# Antibody mutations against a DUF2470 domain-containing protein

The target is a DUF2470 domain-containing protein (residues written without a prefix): MPHIFESDVVAAILRHMNVDHADDNFLIARAFATASDLKITDAVMTDLDGHSGVWQITRAGIPEELRVPWPGGPIDERAAVRREIVALYDVACEKLGIEPRPH

The starting antibody Fv (heavy chain H:, light chain L:, each numbered sequentially): VH: QVQLVESGAEVKKPGSSVKVSCKASGGTFSTSAFSWVRQAPGRGLEWMGRFNVLRGIANYAQNFPGRVTITADKSTSTVYMELRSLTSDDTAVYYCARFGFWPTENVWGQGTMVTVSS VL: AIRMTQSPSTLSASVGDRVTITCRASQTISDFLAWYQQKPGKAPKLLIYDASSLYSGVPSRFSGSGSGTEFTLTISSLQPDDFATYYCQQLFDDPQFTFGQGTRLEIK

Co-folded model of the target and the binder:
């Protein structure tokens, strides 16, 4: 069973990702979404738990859900969420051939 | 690396306004949010407001009712803070800052001294 | 807005002393708390994020603890470079990332 973080903690993390790191959401979506001829035009983080992060991505105006497992495996502490999101960003940059910014 | 460079020091008369600029480099401007924080001499840090460039939305602290406007210019990667109806109590250093999820994106400008004197 | 209250407002100490600064939030902020050091004429510098995580390059004599509404910053053995003003900031209530009023650490 995935660890369930408190709802106000999840909301705070989502606000940070969607307000302050919107371009990182987009990179993660581009790297992990199923290959398609349709370009991803938007990505918003909508949920997370101990196993994965969840994004809503948009292709040609149509939303779909993207669930991405944490690269380091299951987590149960809030600080680990930051670590795993950073790891997802780094993997996304590698997949896309983009130089990642330092952390 | 994100860098924030603010405009130079200003001396203003009471009743006038000031507009401070903050030029961002080394990051993605159009999907970022920027805060303004001020510090009166010998006093603490006071959050004034934030502008979300992606959404085009500003939020303001309640202790500046109607006196602060924060805007951005995407073409120059610059955020602006305008403070109106200045009094001597507004004499302070004005910082632009980012407060991101990532510690390396917790970044401050060098500060802009605004002196309000008769 | 979430109100952050620091104590003490001023602390006098000697090199080698252990000091503790407290920050209290008016409501729970989980561990979404940062500590900053500020020297005169300079912008604040990040010391601690997520209440207890040490920022890169910050000496290990600095440590943070707490969750919910009560937080502490501890300097285990003061050095001359540590005489400064310290601020806490909550990063829970986006966009209103409010600060404590500050604690000035002075040479005794």
């Amino acid at each position: 069973m995935p660890h369930i973080f408190e709802s106000d903690v999840v909301a705070a993390i989502l606000r940070h990702m969607n307000v302050d790191h919107a371009d990182d959401n987009f990179l993660i979506a581009r790297a992990f979404a199923t290959a398609s001829d349709l370009k991803i035009t938007d990505a918003v983080m909508t949920d997370l738990d101990g196993h994965s992060g969840v994004w809503q991505i948009t292709r040609a105006g149509i939303p779909e859900e993207l669930r991405v497992p944490w690269p380091g495996g299951p987590i149960d502490e809030r600080a680990a969420v930051r670590r795993e999101i950073v790891a997802l960003y780094d993997v996304a940059c590698e997949k896309l051939g983009i130089e990642p910014r330092p952390h | 690396q994100v860098q924030l460079v603010e405009s130079g020091a200003e001396v203003k008369k009471p009743g006038s306004s000031v507009k401070v600029s903050c030029k961002a480099s080394g990051g993605t401007f159009s999907t970022s949010a920027f805060s303004w924080v001020r510090q009166a001499p010998g006093r603490g840090l006071e959050w004034m407001g934030r502008f979300n460039v992606l959404r085009g939305i500003a939020n303001y602290a309640q202790n500046f009712p109607g006196r602060v406007t924060i805007t951005a210019d995407k073409s120059t990667s610059t955020v602006y803070m305008e403070l109106r109806s200045l009094t001597s109590d507004d004499t302070a250093v004005y910082y632009c800052a980012r407060f991101g999820f990532w510690p390396t994106e917790n970044v401050w400008g060098q500060g802009t001294m605004v002196t309000v004197s008769s | 807005a979430i109100r952050m209250t620091q104590s003490p407002s001023t602390l006098s100490a000697s090199v080698g002393d252990r000091v503790t600064i407290t920050c209290r939030a008016s409501q729970t902020i989980s561990d979404f708390l940062a500590w900053y050091q500020q020297k005169p004429g300079k912008a604040p510098k990040l010391l601690i994020y997520d209440a207890s995580s040490l920022y890169s390059g910050v000496p290990s004599r600095f440590s943070g603890s707490g969750s919910g509404t009560e937080f502490t910053l501890t300097i285990s053995s003061l050095q001359p470079d540590d005489f400064a003003t310290y601020y806490c900031q909550q990063l829970f209530d986006d966009p209103q990332f409010t600060f404590g009023q500050g604690t000035r650490l002075e040479i005794k």

Every structure and binding outcome here comes from prediction, and nothing has been measured.

## CDR-H3 and CDR-L1

Round 1 makes two CDR-H3 mutations, H:F101→S/H:E105→V. H:F101 lies against I13, H16, M17, H21, R82 and I85, while H:E105 touches H21 and forms a salt bridge with R101. Predicted affinity decreases, and the starting design stays. The variant cannot be placed reliably on the target. Losing a well-surrounded ring or a charge pair could each be costly, but their effects cannot be separated.

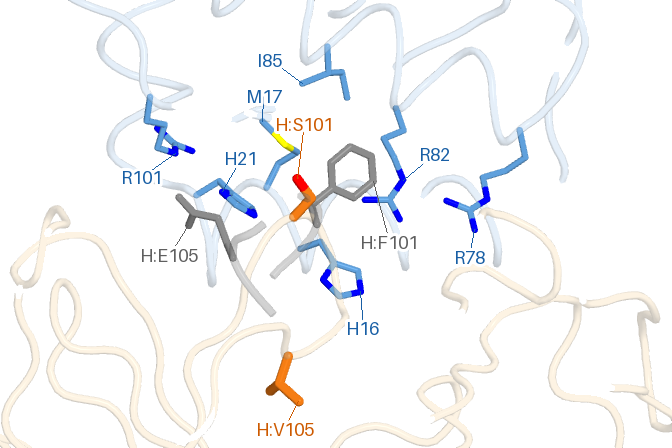
H:F101→S/H:E105→V laid onto the earlier pose near H16, M17, H21, R82, I85 and R101, with old side chains gray, new ones orange and target residues blue. The close-ups each come from a single predicted structure, whose polar contacts are dashed; the text counts only contacts that most of the models share.

Round 2 tries L:F32→W in CDR-L1, where the phenylalanine meets A12, I13, H16 and R78. The variant comes out behind in the prediction, with an uncertain binding position. The larger indole may not fit between these helical residues.

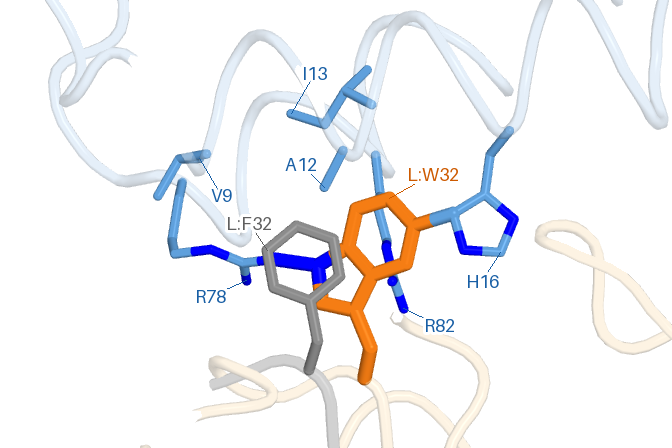
L:F32→W beside A12, I13, H16 and R78.

Round 3 returns to CDR-H3 with H:W102→F. The tryptophan hydrogen-bonds to H21 and D24 and touches V86 and H103. Computed binding goes up sharply, making this the best design so far. The phenylalanine sits against H21, R82, I85 and V86, suggesting that a smaller, nonpolar ring fits this largely hydrophobic patch well enough to outweigh the lost hydrogen bonds. Elsewhere, H:R55 gains a salt bridge to D42, H:R50 loses its bridge to D20, and H:F101 loses contact with I85.

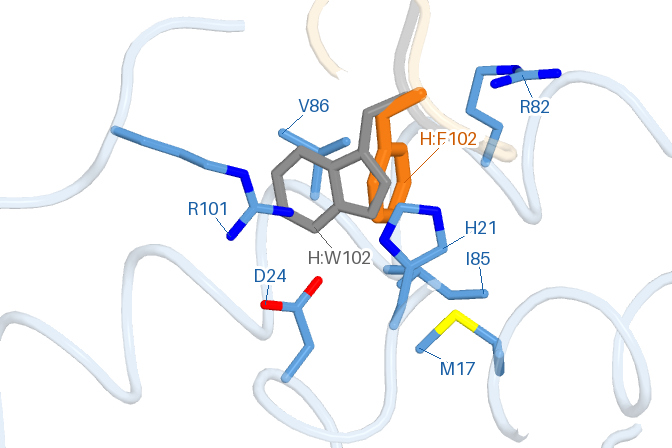
H:W102→F among H21, D24, R82, I85 and V86.

With H:F102 carried forward, round 4 tests L:F32→Q, replacing a ring that now touches V9, A12, I13, H16 and R78. Predicted affinity decreases greatly, and no dependable complex emerges. A flexible, polar amide is probably a poor substitute for the ring against these nonpolar side chains.

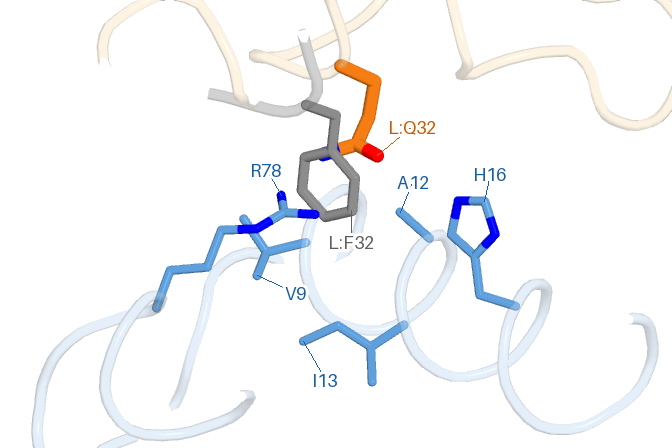
L:F32→Q near V9, A12, I13, H16 and R78.

## The loops facing V19 to D23

Round 5 combines H:A33→P/L:D94→F. H:A33, in CDR-H1, only grazes V19 and D20, and L:D94, in CDR-L3, rests against R15. The pair comes out ahead in the prediction, and both mutations are kept. H:P33 now presses against D20, and L:F94 spans R15, H16, V19 and D20. H:R50 regains its bridge to D20, and H:N52 hydrogen-bonds to D20 and the V19 backbone. The H:R55 bridge to D42 goes, as do the contacts of H:T28 with D23 and H:T31 with A22. Fuller packing probably helps, as may removing an aspartate that starts out near the like-charged D20, but this round credits neither mutation alone.

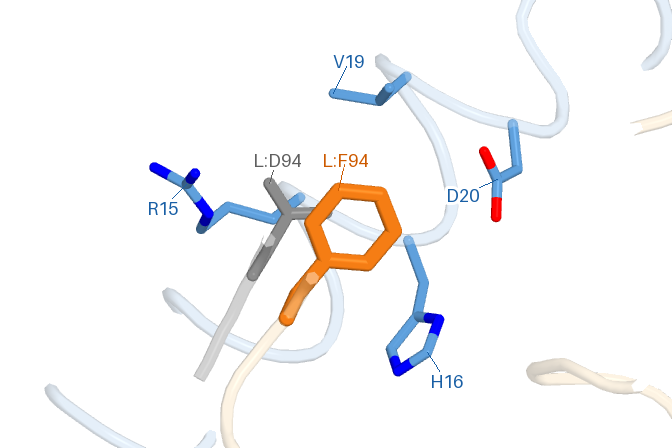
L:D94→F beside R15, H16, V19 and D20.

Round 6 introduces H:L54→Y in CDR-H2, where leucine lightly brushes A22 and D23. Computed binding holds about level, so leucine stays. The tyrosine leans on A22, a contact that may be too peripheral to matter.

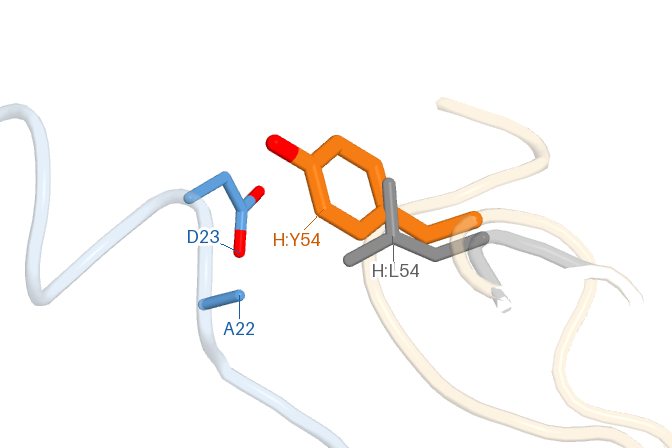
H:L54→Y next to A22 and D23.

Round 7 makes H:P33→A, removing the proline that lies against D20 while retaining L:F94. Predicted affinity decreases. Alanine scarcely reaches D20, and a new hydrogen bond from H:T31 to D23 does not compensate. This isolates a benefit from the proline, perhaps through closer packing or a stiffer loop, and it remains in place.

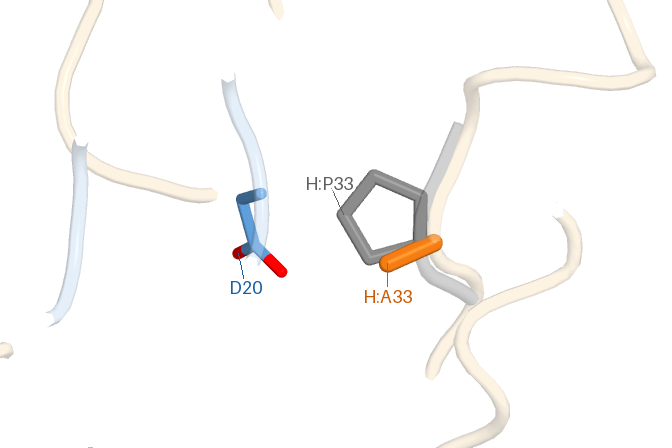
H:P33→A next to D20.

## The light-chain face and CDR-H2

Round 8 pairs H:L54→S/L:D50→L. H:L54 has only slight contact with A22 and D23, whereas L:D50, in CDR-L2, forms salt bridges with R78 and R82 and touches A79. Computed binding goes down steeply, and the binder's placement becomes uncertain. Leucine cannot balance the arginines' charge, which is the likelier cause, although neither mutation is tested alone.

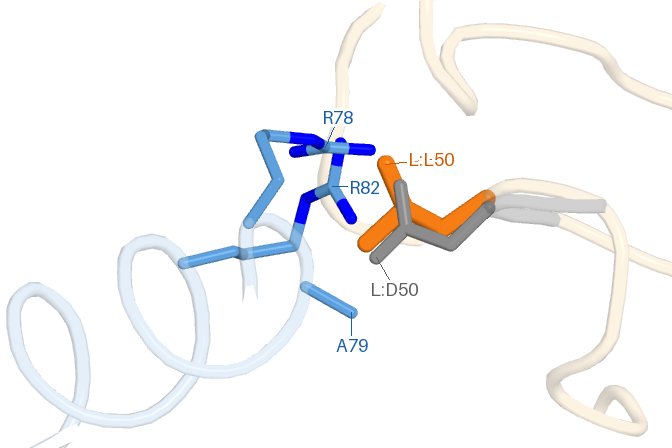
L:D50→L laid onto the earlier pose beside R78, A79 and R82.

Round 9 tries L:Y49→F/L:F92→D. The framework residue L:Y49 just reaches R82, and L:F92, in CDR-L3, covers D8, V9 and A12. The variant comes out far behind in the prediction, without a trustworthy bound structure. Trading a ring for a carboxylate near D8 plausibly costs packing and adds repulsion, though loss of the tyrosine hydroxyl may also contribute.

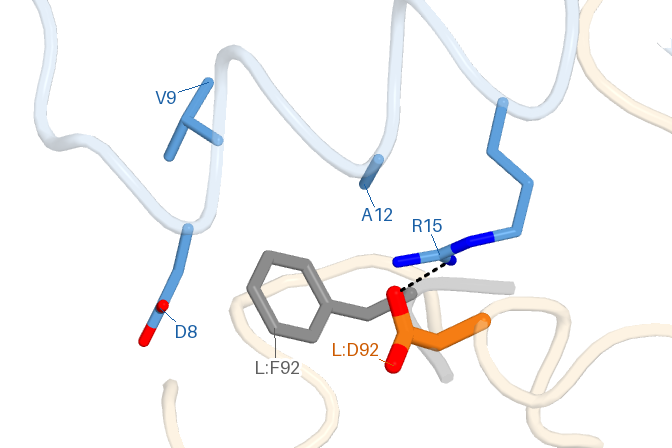
L:F92→D near D8, V9, A12 and R15.

In round 10, L:T28→V changes a CDR-L1 threonine that grazes D8. Predicted affinity is about the same, and the mutation is set aside. Valine makes no consistent target contact, so the threonine's hydroxyl appears to add little.

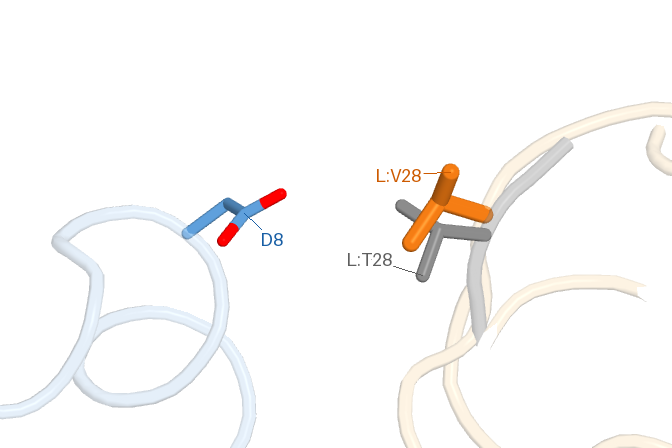
L:T28→V near D8.

## CDR-H3 and the interface rim

Round 11 tests H:F102→L, where the ring is surrounded by M17, H21, R82, I85, V86 and H103. Computed binding goes down by a wide margin, and the new contacts cannot be read with confidence. Hydrophobicity alone seems insufficient. Taken with the tryptophan result, this suggests a site that suits a flat ring of phenylalanine's size.

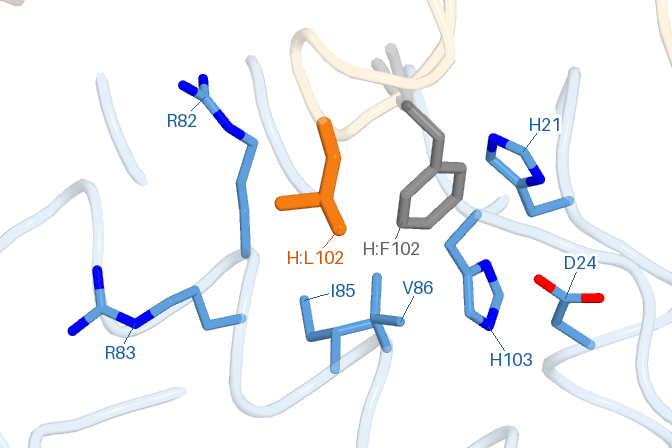
H:F102→L among H21, R82, I85, V86 and H103.

Round 12 makes H:L54→Q at the leucine skimming A22 and D23. The prediction puts it roughly level with the best design so far, which stays. Glutamine settles against D23, while H:T31 shifts its contact from D23 to R101, apparently an even exchange.

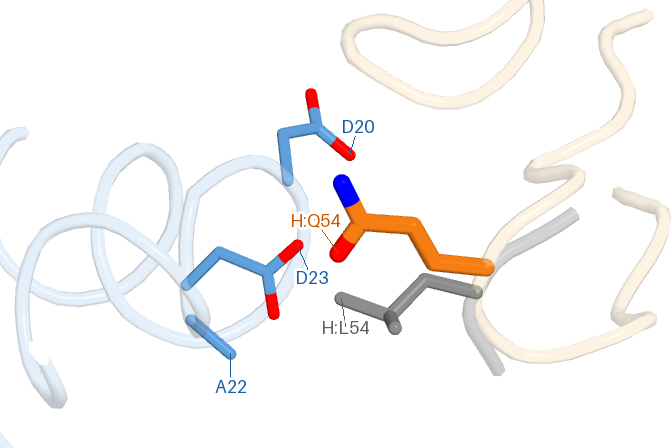
H:L54→Q beside D20, A22 and D23.

Round 13 shortens the threonine at the edge of D8 with L:T28→A. Computed binding hardly moves, and threonine is retained. Like valine, alanine has no lasting contact with the target, consistent with a position that contributes little.

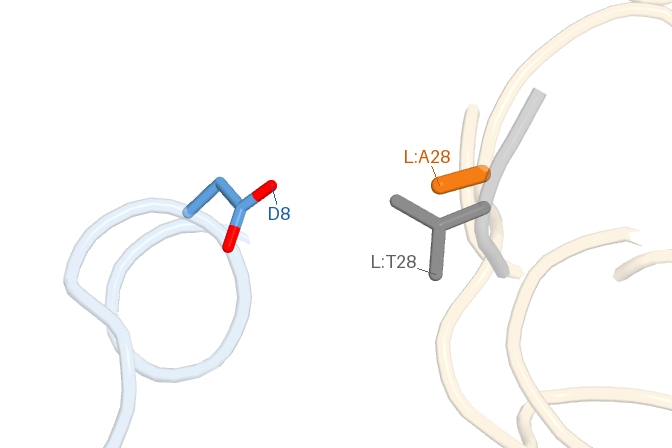
L:T28→A near D8.

Round 14 tries H:L54→V, again replacing the leucine in faint contact with A22 and D23. Predicted affinity is essentially unchanged, so valine is not adopted. It has no stable target contact, and H:T31 again moves from D23 to R101. This position seems tolerant of differences in both size and polarity.

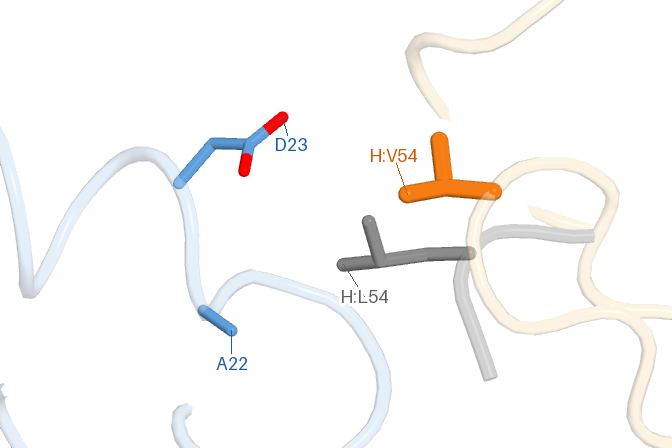
H:L54→V beside A22 and D23.

## CDR-L1 and CDR-L3 along the N-terminal helix

Round 15 adds a hydroxyl with L:F32→Y, at a ring that contacts A12, I13 and R78. The variant falls far behind in the prediction, and its position on the target is unresolved. The hydroxyl may crowd the site or be buried without a partner. Tryptophan, glutamine and tyrosine together point to a snug, nonpolar space.

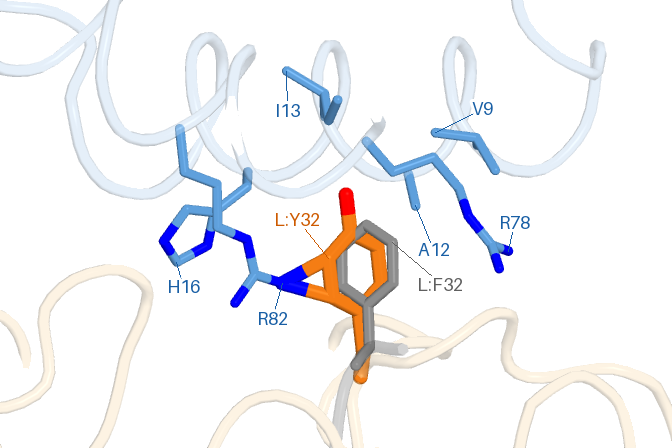
L:F32→Y beside A12, I13, H16 and R78.

Round 16 makes L:F94→H, where phenylalanine lies across R15, H16, V19 and D20. Predicted affinity increases, and the mutation is kept. Histidine preserves those contacts and adds a hydrogen bond to D20. Elsewhere, H:L54 closes against D23 and H:P103 against R82. The imidazole probably suits this partly charged patch because it offers both a flat surface and a hydrogen-bond donor.

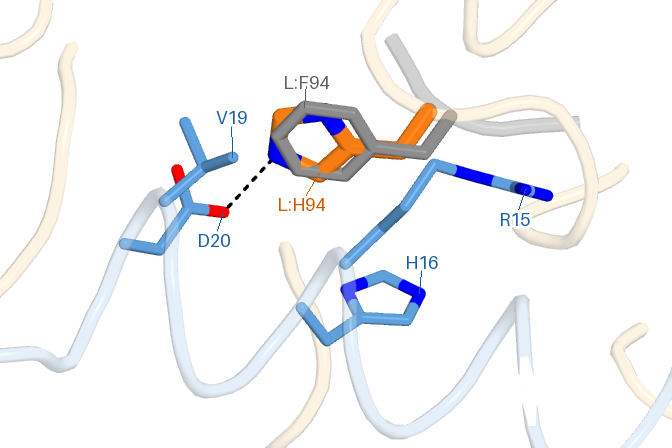
L:F94→H beside R15, H16, V19 and D20.

## The whole interface

The best design overall carries H:A33→P/H:W102→F/L:D94→H. It comes out far ahead of the start in the prediction, with a confidently modelled interface.

Its sequence: VH: QVQLVESGAEVKKPGSSVKVSCKASGGTFSTSPFSWVRQAPGRGLEWMGRFNVLRGIANYAQNFPGRVTITADKSTSTVYMELRSLTSDDTAVYYCARFGFFPTENVWGQGTMVTVSS VL: AIRMTQSPSTLSASVGDRVTITCRASQTISDFLAWYQQKPGKAPKLLIYDASSLYSGVPSRFSGSGSGTEFTLTISSLQPDDFATYYCQQLFDHPQFTFGQGTRLEIK

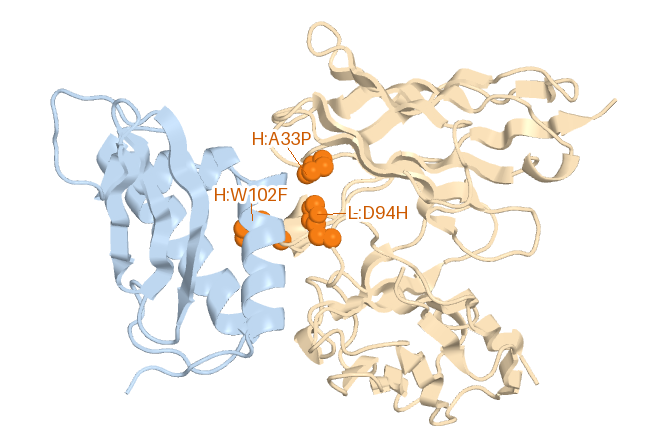
The final complex, with the target pale blue, the binder pale orange and the side chains changed by H:A33→P/H:W102→F/L:D94→H as orange spheres.

The predictions favor an aromatic core against the target's helices. Phenylalanine is the best residue tried at H:102, facing M17, H21, R82, I85 and V86, and at L:32, facing A12, I13 and R78. H:F101 and L:F92 also look worth keeping, although their evidence comes from paired mutations.

Around that core, the favored designs match the target's polar groups. The acidic L:D31 meets R78, and L:D50 meets both R78 and R82. D20 receives packing from H:P33, a salt bridge from H:R50 and a hydrogen bond from L:H94. The single mutations tried at H:54 and L:28 make little difference to computed binding.

The predictions argue against larger or more polar residues at L:32, tryptophan or leucine at H:102, and alanine at H:33. More tentatively, they discourage stripping CDR-H3 of H:F101 and H:E105, removing the negative charge at L:50, or placing one at L:92 beside D8.